# Nanobody variants against an Acinetobacter DUF4431 domain-containing protein

The starting design was a nanobody (VHH) modelled against a DUF4431 domain-containing protein from Acinetobacter. All structures and outcomes described here were computed, and none was measured.

Target sequence: MKKIFISMLMVMPILSHAQNFYYGKPATISGKLIKIKSLHPNQETFGGNQIALALDQQLNVNGEEGLEKTKLIQLADSNMQRYNQYFKKEGKAIDVKCSELFRAETAHHTTKVLCFVDSVKYK

Starting design: EVQLVESGGGLVQPGRSLTLSCAASGSDFSIYEYGWYRQAPGKQRELVAAIEEGKTSYADSVKGRFTISRDNAKNSIYLQMNSLRPEDTALYYCARPQGPNFPLFYWGQGTQVTVSS

This is the structural model for those sequences.
Amino acid sequence: MKKIFISMLMVMPILSHAQNFYYGKPATISGKLIKIKSLHPNQETFGGNQIALALDQQLNVNGEEGLEKTKLIQLADSNMQRYNQYFKKEGKAIDVKCSELFRAETAHHTTKVLCFVDSVKYK
Amino acid sequence: EVQLVESGGGLVQPGRSLTLSCAASGSDFSIYEYGWYRQAPGKQRELVAAIEEGKTSYADSVKGRFTISRDNAKNSIYLQMNSLRPEDTALYYCARPQGPNFPLFYWGQGTQVTVSS
């Protein structure tokens, strides 16, 4: 009987679950589009929906302040037509190429990690 | 195209005051929320104060000492900083969203405030 050691998966990191990424660097992420509620203190003016990706796989995002783990990334997109389409396509699976991942800095940033969208591919 | 240009930073002694100014270009000045943000070395950039039509908000650390205001005729936003402390030392940025309720922002280049004795 053939003994098959799957010890080439000694690269256990490939089975270990989370992907490693860095703030300020490009990333390709995958998941489903979801609406999230803005956490802005002025809910009357800015309490509307934001667009995020519910990730298929947890991301580990490295920065100078340490590691941020997340399964939810808000999309920041300078293409207004594409951004408006996300709201009509909630629940759709997509791949998103981010020109960078960045940290929440303002009240309009609802998730801890955001994606500056370069391009998207609907599945 | 939008530009935000901060000015008024400098070196001051604790307990003194400074006024920061932000000149904004572009149309529709009055419909946006503008904010002052600050970043000390080795720290994350944080909100200091925000202003929109009819409403202001402040970080707890500056409440009662700092006042944000705006002048729609001059397309300008101001931060009056009173009773300055060494902990207020930072690079101060003016910023606004690129569109209403958008997560992308326009940022100024910043103006340095240094509070030391």

Numbering runs sequentially along each chain and follows no antibody scheme. Residues belong to the binder unless assigned to the target.

CDR3 supplied much of the starting interface. N101 hydrogen-bonded to target Q50 and lay against target F46, while F102 rested on the helical target residues M80 and Y83. P103 met target Q74 and A76, with its backbone bonded to target H109, and L104 covered target A76, S78 and F116. P97, F105 and the framework residues Y37 and W107 gathered around the target loop bearing T106 and H108.

In CDR1, E33 hydrogen-bonded to target H40 and H108, and in CDR2, E52 bonded to target N42. Both also touched target F46. From the framework, Q44 leaned on target E65 and R103, and R45 formed a salt bridge with target E105.

## The CDR3 loop

Round 1 introduced F102S+L104H, which the calculation strongly disfavored relative to the start. Polar side chains replaced the ring on target M80 and Y83 and the leucine on target A76, S78 and F116. No reliable pose emerged, plausibly because both patches lost their hydrophobic partners.

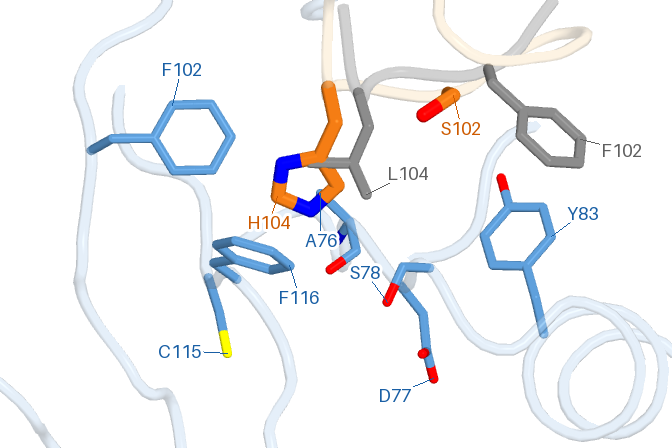
F102S+L104H laid onto the earlier pose near target A76, S78, Y83 and F116, with old side chains gray, new ones orange and target residues blue. In every panel, a dashed line is a polar contact in that particular model; the discussion ignores those that don't recur across predictions.

With N101G+F102W in round 2, the modelled interaction became much weaker than that of the start. Glycine removed the amide that had bonded to target Q50, and tryptophan enlarged the ring that had met target M80 and Y83. The binder could not be placed with confidence, and the two effects could not be separated.

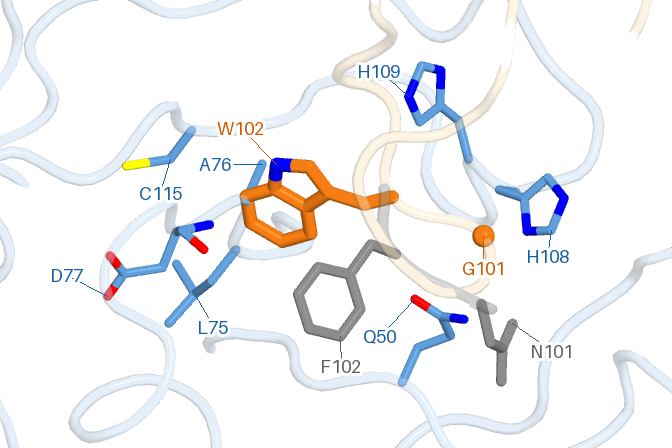
N101G+F102W laid onto the earlier pose, with target Q50, A76, D77 and H108.

Round 3 tested P97H+N101S and was also heavily disfavored by the calculation. Proline had restrained the base of CDR3 while touching target H108, and serine has less reach than the asparagine that bonded to target Q50. A looser, less anchored loop may explain why no dependable pose was found.

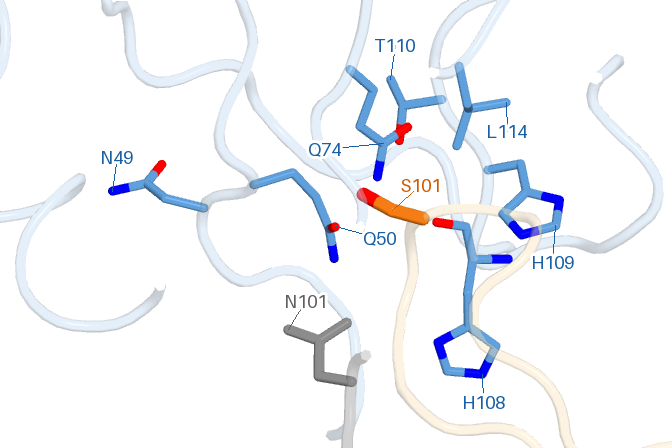
N101S superimposed on the earlier pose beside target Q50, H108 and H109.

In round 4, N101I+L104I sharply weakened the modelled interaction. Isoleucine could not reproduce the side-chain hydrogen bond from N101 to target Q50, and at position 104 it moved the branch point of the side chain facing target A76 and F116. The variant's placement remained uncertain.

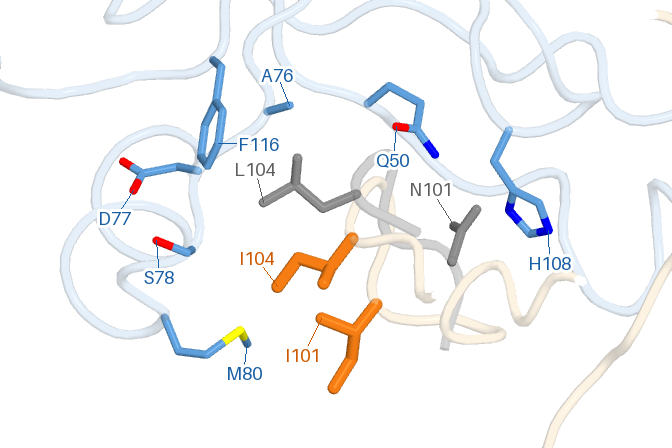
N101I+L104I laid onto the earlier pose among target Q50, A76, S78 and F116.

Round 5 combined K55A+L104K, and the calculation disfavored it by a wide margin, leaving the start as the running best. K55 in CDR2 had only grazed target N42, whereas L104 had occupied a largely nonpolar patch. A charge at position 104 seemed the likelier problem, although there was no trustworthy pose to support this.

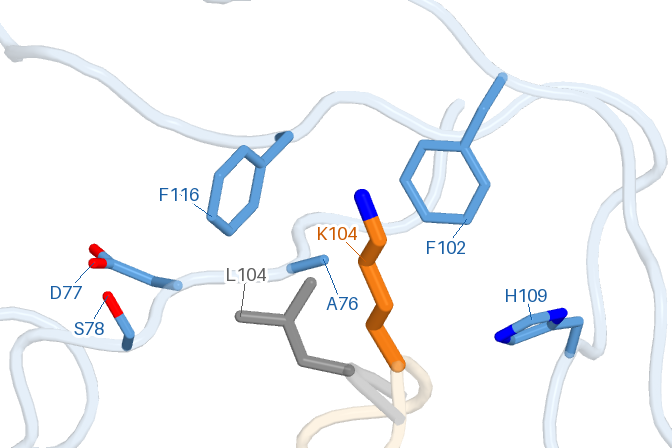
L104K shown with target A76, S78 and F116.

## CDR2 and CDR3 along the target helices

Round 6 introduced E52F+E53K, and the modelled interaction became much stronger. Position 52 gave up its hydrogen bond to target N42 and instead laid a ring against the helical target residues T45 and F46, a surface that probably suited an aromatic group better than a carboxylate. Position 53 made no consistent contact before or after, although an effect of its charge reversal could not be excluded. Elsewhere, N101 gained a hydrogen bond to target H108, and R45 settled against target E105. Both edits were carried forward in the new running best.

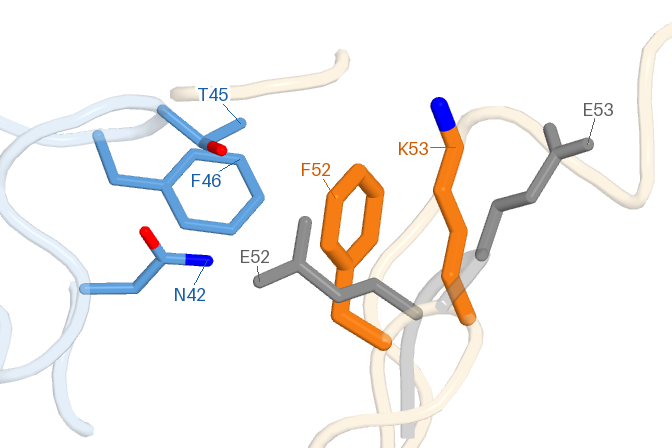
E52F+E53K shown with target N42, T45 and F46.

In round 7, P97E+N101S was strongly disfavored by the calculation against this new running best. Glutamate replaced the proline beside target H108, and serine shortened a residue that now linked target F46, Q50 and H108. Disruption of that network may explain the lack of a credible pose.

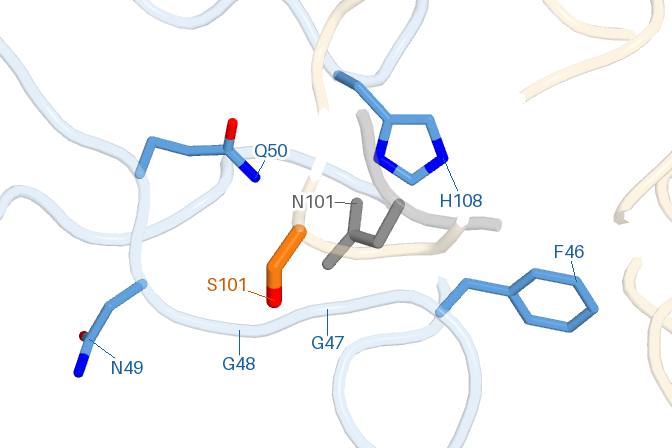
N101S beside target F46, Q50 and H108.

F52K+L104T, in round 8, left the modelled interaction far weaker. A flexible, charged chain replaced the ring on target T45 and F46, and a smaller, more polar residue replaced the leucine on target A76, S78 and F116. The pose was too uncertain for new contacts to be assigned.

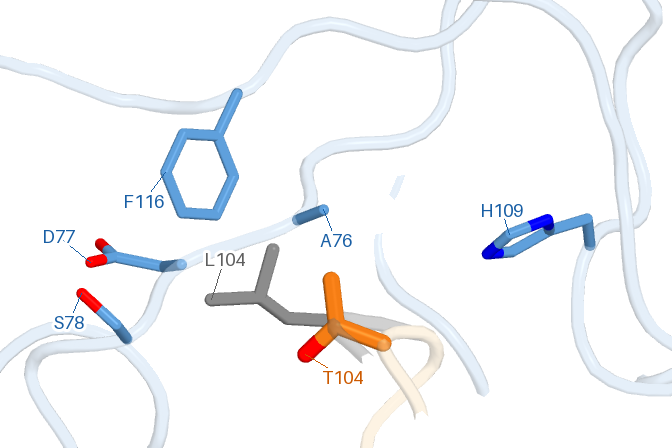
L104T beside target A76, D77, S78 and F116.

Round 9 paired F52Y+F102I, which the calculation heavily disfavored. Tyrosine still met target T45 and F46, but isoleucine reached only target M80, whereas F102 in the running best spanned target D77, M80 and Y83. N101 also lost its bond to the backbone of target F46. The contacts pointed toward position 102, without clearing the tyrosine.

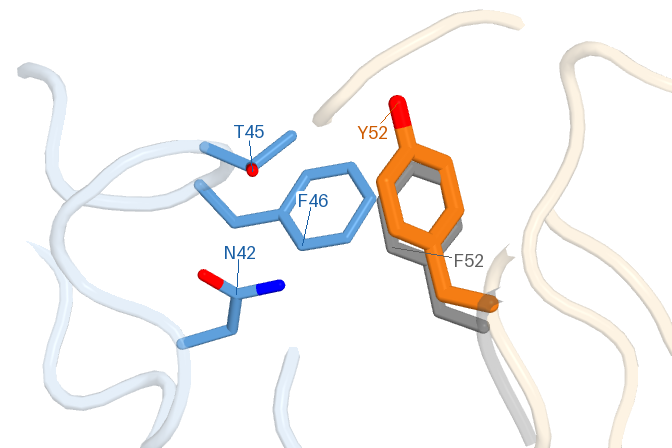
F52Y shown with target N42, T45 and F46.

For F52Y+F102T in round 10, the modelled interaction again weakened greatly. Y52 kept the partners of F52, while the small T102 retained only target Y83. New contacts formed at N101 and P103, but Q44, R45 and P97 lost packing against target E65, E105 and H108, respectively, suggesting a disturbance well beyond the edited sites.

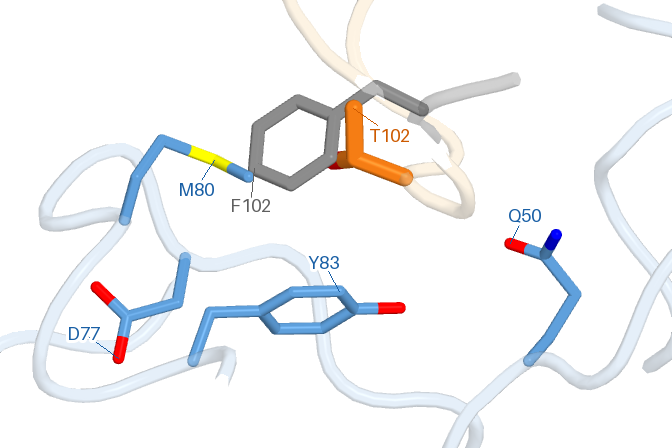
F102T among target Q50, D77, M80 and Y83.

## The CDR3 tip and the surface around target A76

Round 11 tested F102M+P103T, and the modelled interaction became weaker. T103 preserved the proline's contact with target A76 and its backbone bond to target H109, but M102 left target D77, M80 and Y83 for target H108. The binder shifted, and N101 lost its hold on target F46. The flat ring and rigid proline may together have kept the loop in register.

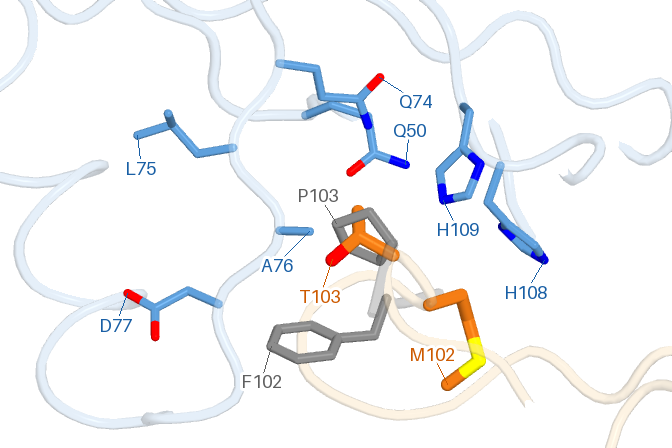
F102M+P103T shown with target A76, D77, H108 and H109.

Round 12 tested P100T+L104T, which was favored by the calculation. P100 had made no lasting contact, and T100 merely brushed target F46 and H108. T104 kept target A76 and exchanged target S78 and F116 for target D77. Meanwhile, Q98 gained a hydrogen bond to target S78 and P103 reached target Y83, suggesting that the loop had settled differently.

Neither edit could be credited alone, and both joined E52F+E53K in the running best. Because L104T had also appeared in round 8, F52K became the likelier cause of that earlier loss, unless T104 depended on T100.

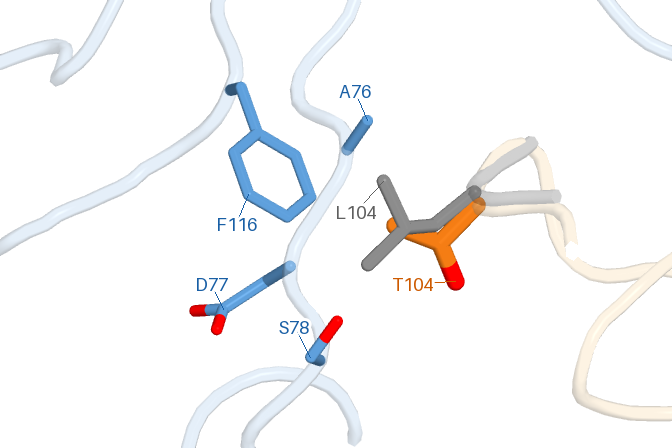
L104T shown against target A76, D77, S78 and F116.

In round 13, F102I+F105E made the modelled interaction much weaker than that of the updated running best. F105 had rested on target T106 and H108, whereas glutamate found no stable partner. The pose shifted, with I102 moving from target M80 and Y83 to target A76, D77 and F116, and Q44 and R45 losing their packing. The two rings may have helped to orient the binder.

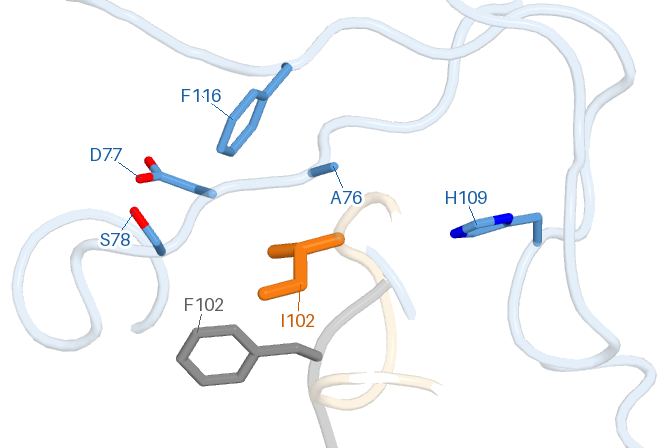
F102I near target A76, D77 and F116, with the old binder laid onto the new pose.

T100V+N101Q followed in round 14 and was strongly disfavored by the calculation. Valine made fuller contact with target F46 than threonine had. Glutamine kept the backbone bond to target Q50, but bonded to the backbone of target T45 instead of F46 and no longer bonded to target H108. Its extra methylene probably carried the amide past the site that asparagine occupied.

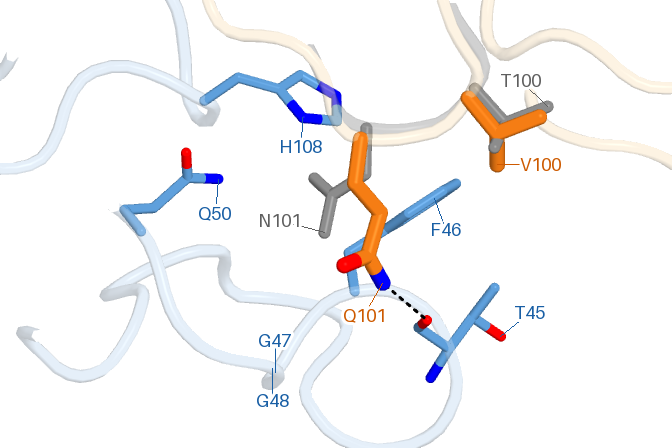
T100V+N101Q among target T45, F46, Q50 and H108.

## Contacts around target F46, T106 and H108

Round 15 introduced F52L+F105T, and the modelled interaction weakened sharply. L52 touched target F46 but no longer T45, and T105 touched target T106 but no longer H108. The binder adopted a different pose, consistent with smaller side chains failing to span the surfaces that the rings had covered.

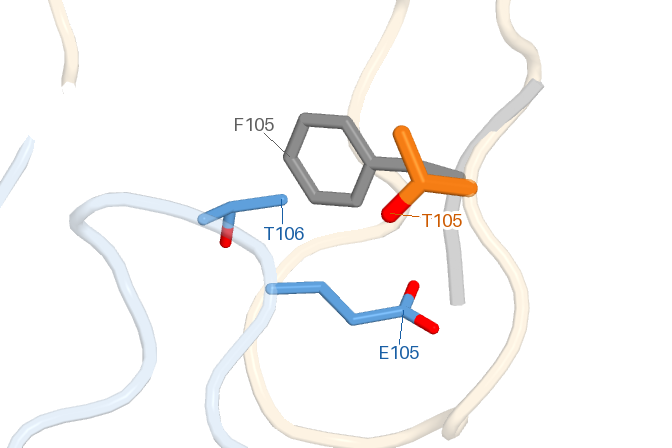
F105T near target E105 and T106, with the old binder laid onto the new pose.

In round 16, N101S+T104H was disfavored by the calculation by a large margin. The edits removed the amide linking the target F46 backbone to target H108 and put a bulkier ring where threonine had met target A76 and D77. As with the other variants containing N101S, no reliable pose was obtained.

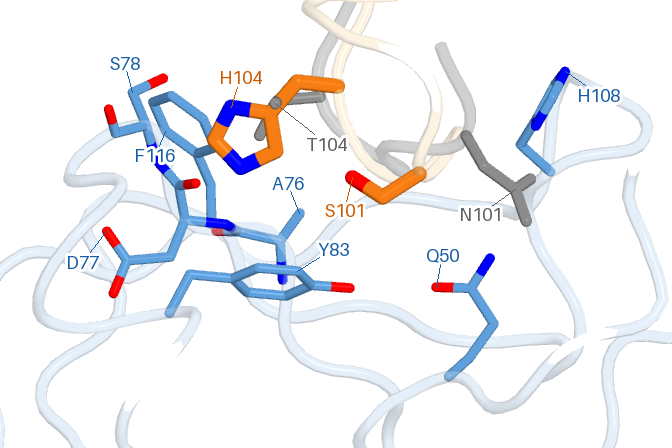
N101S+T104H laid onto the earlier pose beside target Q50, A76, D77 and H108.

Round 17 combined P97F+F102I and gave a weaker modelled interaction. F97 kept target H108 and added target T106, while I102 still met target M80 and Y83, so the local contacts did not explain the result. Farther away, Y37 and L47 gained contact with target A107, but E33 and Q44 lost hydrogen bonds to target H40 and E65, respectively, which may have outweighed the gains.

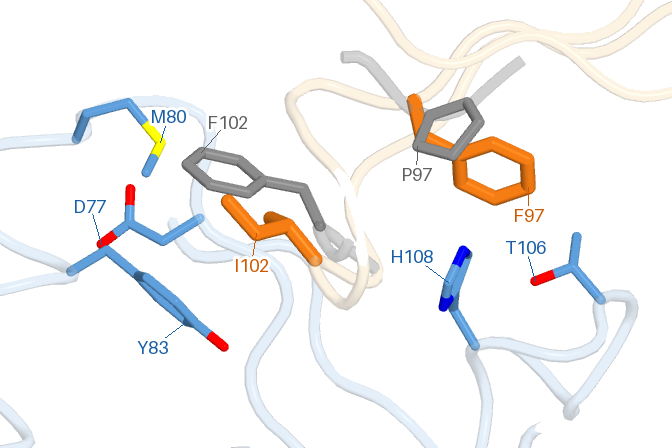
P97F+F102I shown with target M80, Y83, T106 and H108.

With F52V+N101L in round 18, the modelled interaction became far weaker. Valine offered less surface than the ring on target T45 and F46, and leucine, although close to asparagine in size, could form no side-chain hydrogen bonds. Both edits altered partners of target F46, perhaps explaining why the binder could not be confidently positioned.

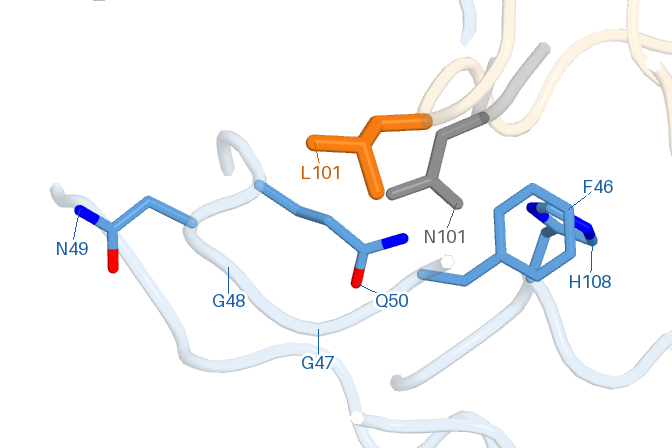
N101L beside target F46, Q50 and H108.

## The interface as a whole

The best design overall came from round 12 and carried E52F+E53K+P100T+L104T. Its interface was predicted with confidence, and its modelled interaction was much stronger than that of the start.

Final design: EVQLVESGGGLVQPGRSLTLSCAASGSDFSIYEYGWYRQAPGKQRELVAAIFKGKTSYADSVKGRFTISRDNAKNSIYLQMNSLRPEDTALYYCARPQGTNFPTFYWGQGTQVTVSS

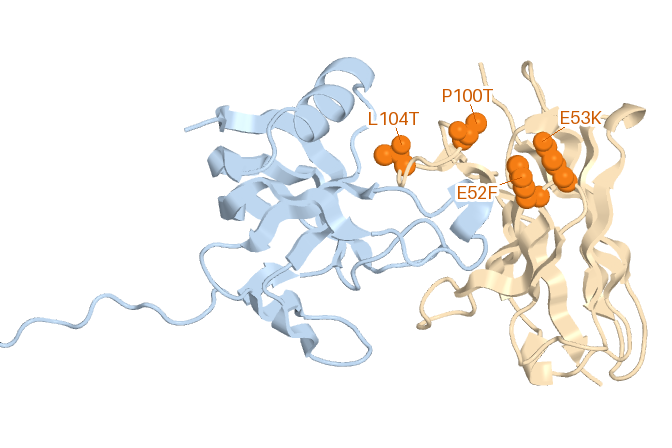
The whole final complex, with the target pale blue, the binder pale orange and side chains that differ from the start as orange spheres.

Because edits always came in pairs, preferences at single positions remained inferences. The predictions favored a polar anchor surrounded by aromatic contacts. The anchor was N101, whose short amide side chain and backbone together engaged target F46, Q50 and H108. Around it, phenylalanine was preferred at position 52 against target T45 and F46, at 102 against target M80 and Y83, and at 105 against target T106 and H108.

The favored loop kept prolines at 97 and 103 and carried threonines together at 100 and 104, with Q98 bonded to target S78. K53 accompanied F52 without an evident contact role. The polar contacts of E33, Q44 and R45 and the packing of Y37 and W107 on target T106 persisted, although these positions were never edited.

The predictions argued against replacing N101, even with serine or glutamine, and against exchanging F102 for a smaller, more flexible or larger side chain. They likewise disfavored variants with lysine, tyrosine or an aliphatic residue at 52, histidine, lysine or isoleucine at 104, or a polar residue at 105. Overall, they favored a binder that covered the target's nonpolar patches with phenylalanine rings while leaving the asparagine anchor in place.